# A two-helix minibinder on an AlpA-family regulator: reading the interface one substitution at a time

Target, an AlpA family transcriptional regulator from Alphaproteobacteria (possibly one domain of it): MQKKKVTNATPMAGITKVLLTIPEFLSSTGIGRSLFYEEVKAGRIKIIKVGARTLIPATEPMAWVARLSGDTA

Starting binder, a 92-residue minibinder: SKILVRVGFRYVKDWRKNHKRMEKEVNGPNPEELLAQAKSQLALAKFFLKVLEKKKSKAKEHKKAMRELKEAIKKLKKLIKRLEKKVAEQNQ

## The site

The target offered a mixed surface. One part was small and polar: S27, S28 and T29 at a helix end, running into the loop G30, I31 and G32. Beside it, a helix carried S34, L35 and the acidic E38. The rest was largely hydrophobic, with M62, W64, V65 and L68 leading to S69, and R44 added a positive charge nearby.

The binder met this surface with two helices. From helix 1, I3, L4, V7, R10, Y11, D14 and N18 faced the target; from helix 2, Q37, S40, Q41, L44 and F47 did. The poses and their predicted effects on binding all came from computed models, and no experiment has yet tested any of them.

Each mutant below was compared with the template, meaning the best design up to that point, and replaced it only when predicted to be better.

## Helix 2 beside S27 and S28

The first mutant was Q37N/K39Q, on helix 2. In the template, the binder's Q37 packed against the target's S27 and S28, while K39 had no steady partner. Together the substitutions were predicted to be very helpful, and the mutant became the new template. N37 kept only S27, and Q39 still touched nothing steadily, but the whole pose shifted. Y11 now reached W64, F47 reached M62 and V51 reached V65, while R6 lost its salt bridge with E38 and L44 lost V65. The added hydrophobic contacts may account for the gain, though the pair was never split, so neither substitution can claim it.

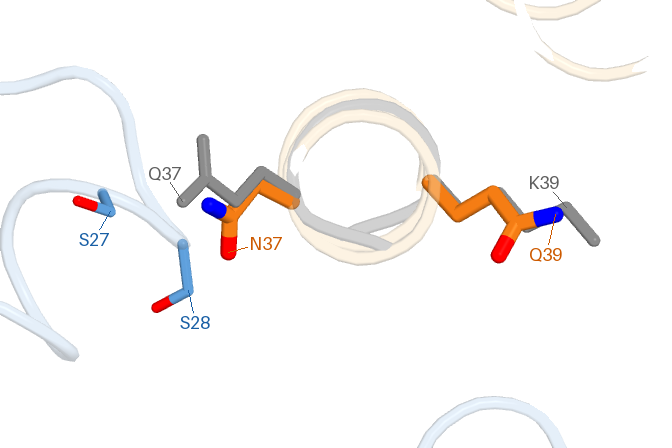
Close-up of Q37N/K39Q, with the old binder laid onto the new pose: old side chains gray, new ones orange, and the target's S27 and S28 blue. The close-ups each come from a single predicted structure, whose polar contacts are dashed; the description keeps to bonds found in a majority of the models.

## The hydrophobic strip: M62, V65 and L68

Next came S40Q/F48Y, also on helix 2. S40 was a small residue packed against S28, and F48 laid its aromatic ring on V65 and L68. This mutant was predicted to be severely harmful, and the template stayed. The model no longer placed the binder with any confidence, so there were no new contacts to read. A bulkier side chain at 40 or an added hydroxyl at 48 could each be to blame, and this pair cannot separate them.

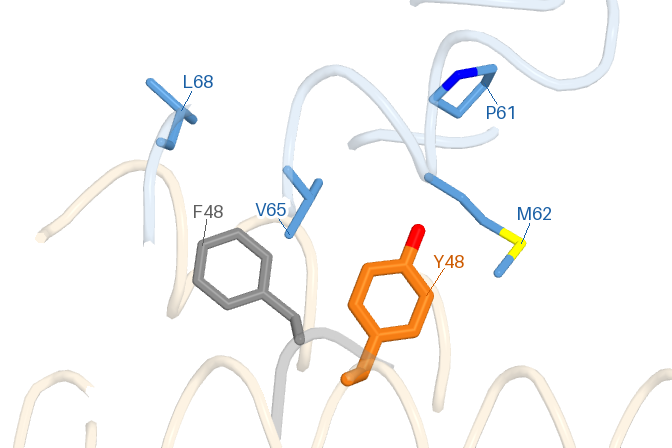
Close-up of F48Y beside the target's P61, M62, V65 and L68.

L44E tested the middle of the same helix, where L44 packed on T29, P61 and M62. Severe harm was predicted again, so L44 was retained. The model lost its hold on a pose here too. The likely reason is that glutamate put a negative charge where the leucine had been resting on largely hydrophobic neighbors.

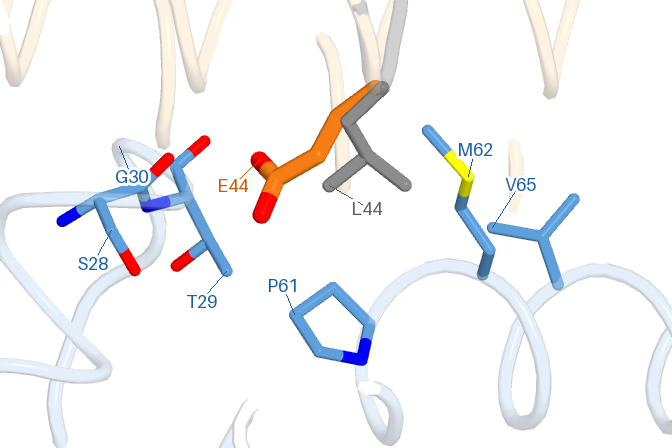
Close-up of L44E, laid onto the earlier design's pose, with the target's S28, T29, G30, P61, M62 and V65.

## Position 37 and the G30–G32 loop

N37H returned to the residue packed on S27, exchanging a small amide for a larger aromatic ring. The substitution was predicted to be strongly harmful, and N37 stayed in the template. No trustworthy pose emerged. Histidine's extra bulk may have suited the small serine surface poorly.

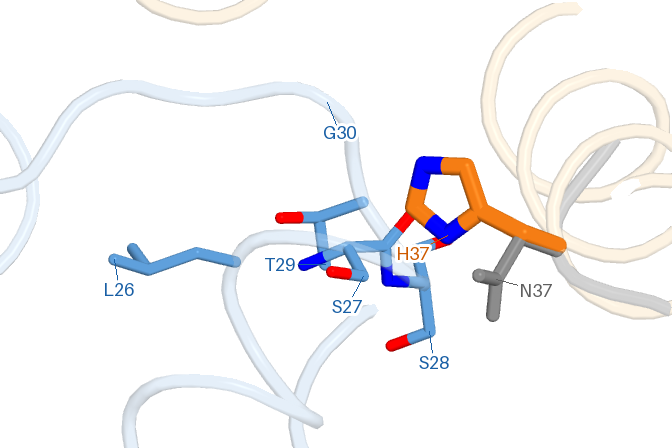
Close-up of N37H, laid onto the earlier design's pose, with the target's L26, S27, S28, T29 and G30.

D14G moved to helix 1. There D14 packed on I31 and G32, and its side chain hydrogen-bonded to the backbone of G32. Removing that side chain was predicted to be harmful, though less drastically than the previous substitution, and the template was unchanged. G14 made only a glancing contact with G30. The simplest inference is that glycine, having no side chain, could supply neither the packing nor the hydrogen bond.

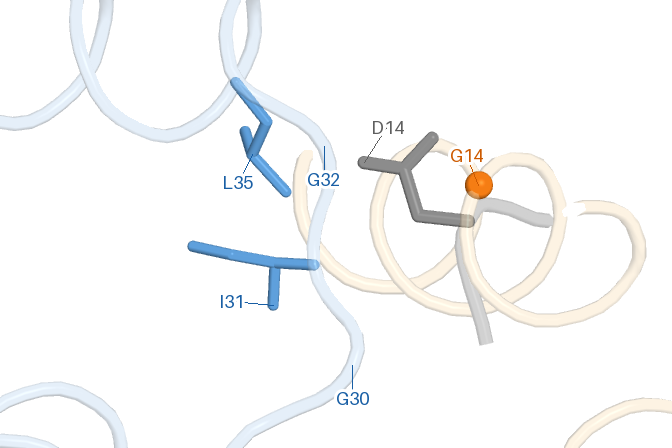
Close-up of D14G at the target's G30, I31, G32 and L35.

N37D then kept the size of the residue facing S27 almost constant while adding a negative charge. The prediction was again strong harm, and N37 was kept. The binder could not be placed confidently. Since asparagine and aspartate are so alike in size, the charge itself is the probable problem.

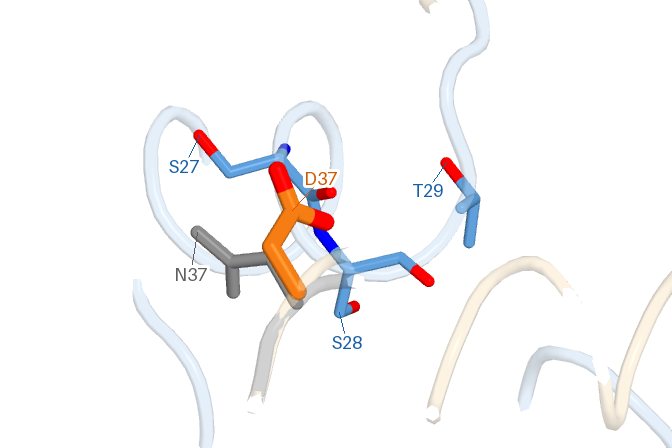
Close-up of N37D, laid onto the earlier design's pose, with the target's S27, S28 and T29.

## Across M62 and W64

A43S changed a small helix 2 residue that only grazed M62. It was predicted to be helpful, and the mutant became the template, now carrying N37, Q39 and S43. S43 itself touched M62 no more firmly than A43 had. Elsewhere, L44 regained its packing on V65, while D14 lost its packing on G32 and R6 came close to the like-charged R44. These mixed changes do not clearly explain the improvement.

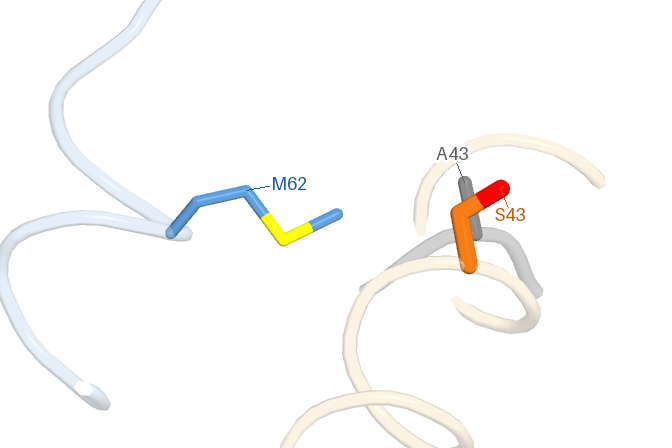
Close-up of A43S next to the target's M62.

Y11F, on helix 1, removed only a hydroxyl. Y11 had been packing on I31 and W64. The substitution was predicted to be essentially harmless, neither better nor worse by a meaningful margin, so Y11 stayed. F11 kept both contacts, although V7 lost its packing on E39. The aromatic ring probably did most of the work here, with the hydroxyl contributing little.

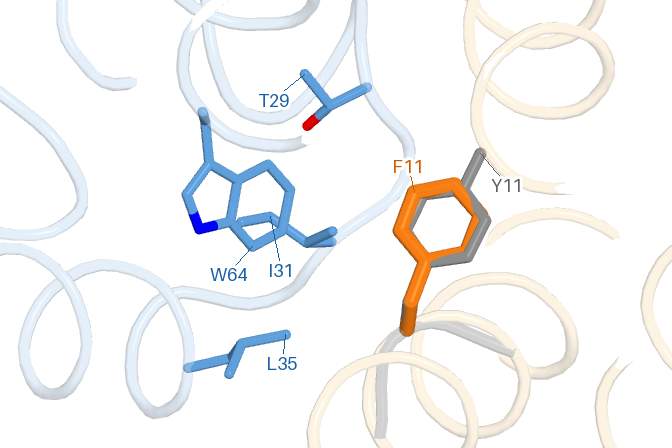
Close-up of Y11F with the target's T29, I31, L35 and W64.

## From L68 to E38

L4Q/Q41P altered both helices. L4 packed on L68 and S69. Q41 was among the best-connected residues: its side chain hydrogen-bonded to the backbone of S27, its own backbone hydrogen-bonded with that of S28, and it packed on T29 and G30. The pair was predicted to be severely harmful, and the template held. No reliable pose was left. Glutamine is a polar replacement on a hydrophobic contact, and proline lacks the amide side chain and fits poorly within a helix, but the two effects were not isolated.

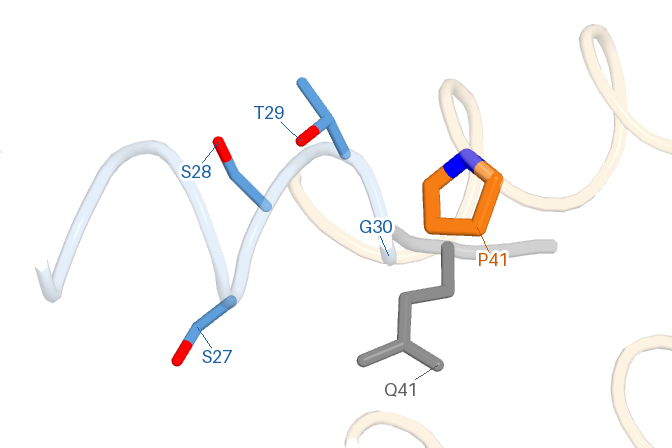
Close-up of Q41P at the target's S27, S28, T29 and G30.

R10D reversed a charge on helix 1, where R10 packed on L35 and formed a salt bridge with E38. Strong harm was predicted, and R10 was kept. The modeled placement became unreliable. Aspartate would set a negative charge near the negative E38, probably replacing attraction with repulsion.

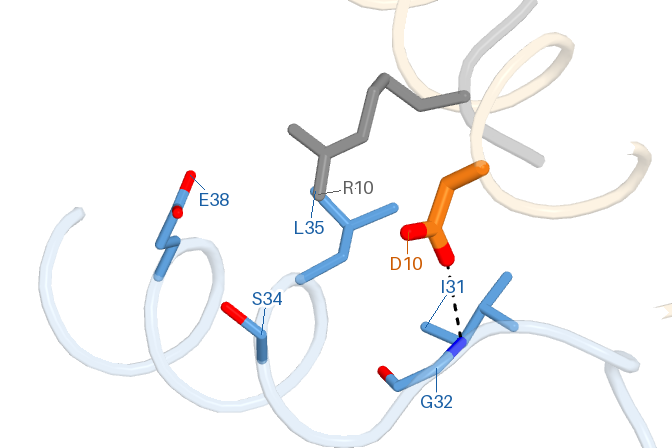
Close-up of R10D with the target's I31, G32, S34, L35 and E38.

## Position 33, F48 and the G30 contact

E33K swapped the charge of a helix 2 residue that had no steady target contact in the template. It was predicted to be harmless, with no real change in either direction, and E33 stayed. K33 likewise found no steady partner, which fits the flat result.

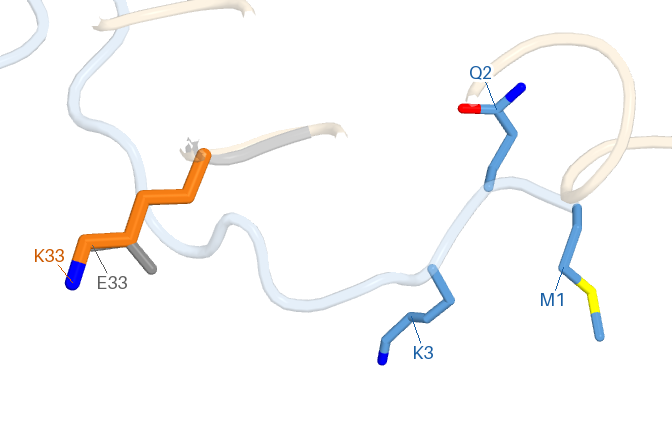
Close-up of E33K near the target's M1, Q2 and K3.

F48I asked whether a smaller, non-aromatic side chain could serve where F48 packed on V65 and L68. The substitution was predicted to be harmful, and the phenylalanine remained. I48 still packed on V65 but lost L68, and L44 lost V65 as well. Y11 gained a hydrogen bond to the backbone of T29, and D14 packed on G32 again, yet these gains did not rescue the prediction. Isoleucine probably covered too little of the hydrophobic surface.

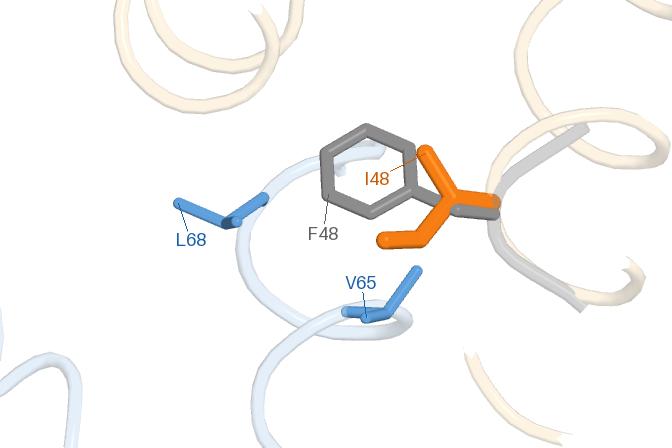
Close-up of F48I with the target's V65 and L68.

W15Y/N37R touched both helices. W15 shared a backbone-to-backbone hydrogen bond with G30, and N37 packed on S27. Together they were predicted to be harmful, so the template did not change. R37 kept its packing on S27 and even added a hydrogen bond to it, but Y15 merely brushed G30. The lost backbone hydrogen bond may have mattered, though the pairing leaves the blame unassigned.

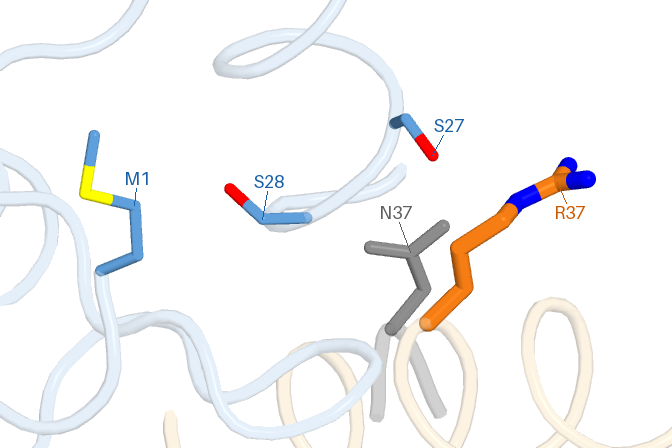
Close-up of N37R with the target's M1, S27 and S28.

E33Y put a large aromatic ring at the position with no steady contact. It was predicted to be severely harmful, and E33 was retained. Y33 did pack on I15, and the pose shifted. R10 gained a hydrogen bond to S34, N18 gained one to the backbone of G30, and V7 packed on L35. In exchange, Y11 lost W64, D14 lost I31 and V7 lost E39. The new contact at I15 may have come at the expense of the established ones.

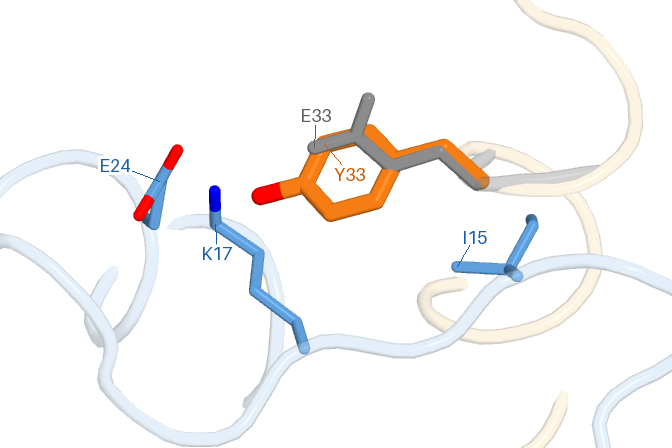
Close-up of E33Y, with the old binder laid onto the new pose, showing the target's I15, K17 and E24.

E33Q was gentler on paper, keeping a polar side chain of similar size but removing the charge. It too was predicted to be severely harmful, leaving E33 in place. Q33 had no steady contact. R10 gained a hydrogen bond to S34, Y11 gained one to the backbone of T29, and D14 packed on G32, while W15 lost its backbone hydrogen bond with G30. The contacts do not account for so large a drop.

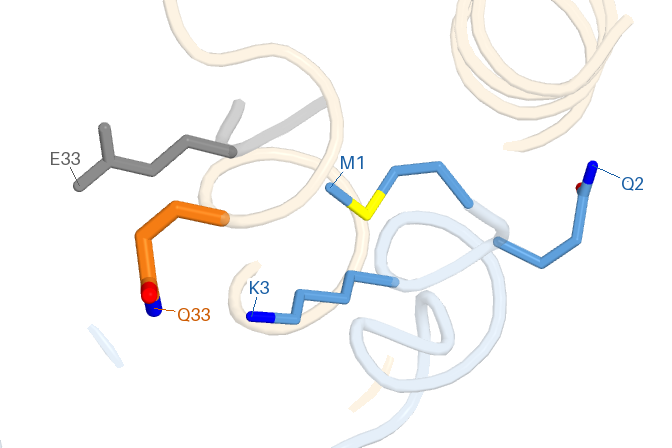
Close-up of E33Q near the target's M1, Q2 and K3.

## Y11 and V51 against the hydrophobic surface

Y11G/V51L combined a loss of side chain on helix 1 with a slightly larger hydrophobic residue on helix 2. Y11 packed on I31 and W64, and V51 on V65 and S69. The mutant was predicted to be harmful, and the template stood. L51 kept both of V51's contacts, whereas G11 only skimmed L35. W15 switched from its backbone hydrogen bond with G30 to a side-chain one with the backbone of T29. Loss of the aromatic ring is the likelier cause, but the pair does not prove it.

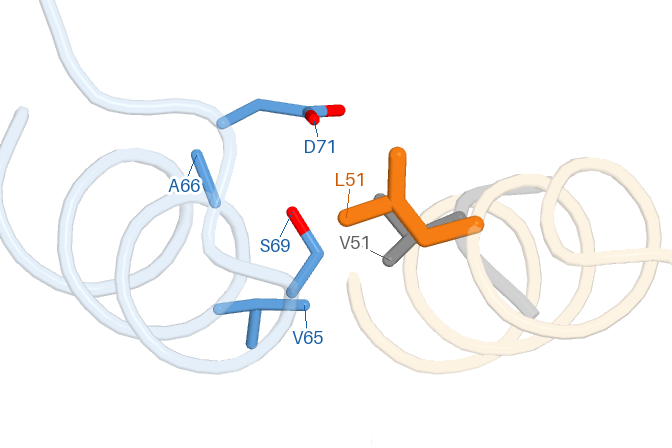
Close-up of V51L with the target's V65, A66, S69 and D71.

## The complete interface

The best design overall was therefore the starting binder with Q37N/K39Q/A43S, predicted to bind far better than the start: SKILVRVGFRYVKDWRKNHKRMEKEVNGPNPEELLANAQSQLSLAKFFLKVLEKKKSKAKEHKKAMRELKEAIKKLKKLIKRLEKKVAEQNQ

Its modeled pose was confident. On helix 1, I3, L4 and V7 covered L68, R10 paired with E38, Y11 packed on I31 and W64, and D14 and W15 held the G30–G32 loop. On helix 2, N37, S40 and Q41 met S27 and S28, while L44, F47, F48 and V51 lined the hydrophobic strip. K55 hydrogen-bonded to the backbone of S69.

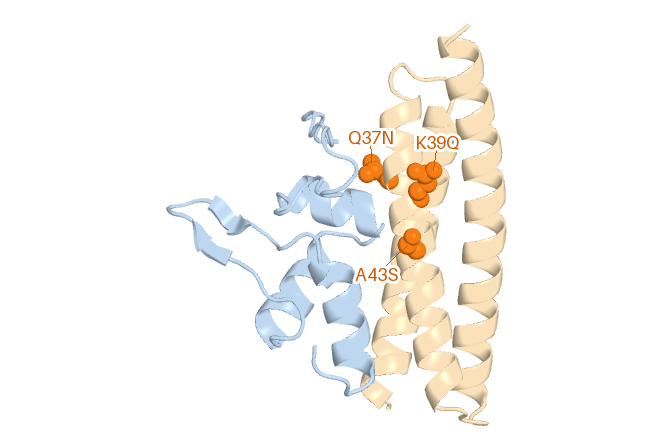
The whole final complex, with the target pale blue, the binder pale orange, and the side chains that differ from the start shown as orange spheres.

## What this target wants from a binder

The predictions favor a binder that matches each part of this surface in kind. Against M62, V65 and L68, they favor hydrophobic side chains: leucine at 44, where a negative charge was predicted to be ruinous, and phenylalanine at 48, where isoleucine fell short and tyrosine failed alongside another substitution. At 11, facing I31 and W64, an aromatic ring is favored, and tyrosine and phenylalanine look interchangeable.

Around S27, a small, neutral asparagine at 37 is the predicted best choice. Histidine and aspartate there were strongly disfavored, and arginine did poorly in a pair. S40 and Q41 are best left alone, though each was altered only in combination. Near the loop, D14 appears to earn its place through the backbone of G32, and at E38 a positive residue such as R10 is preferred to an acid.

Position 33 carries a caution. Lysine was tolerated, but tyrosine and glutamine were not, and neither charge nor contacts explain that pattern. Even a residue without a steady partner should be changed carefully. Above all, the predictions advise against placing a negative charge at 10, 37 or 44, and against trading established contacts for a new one at the edge.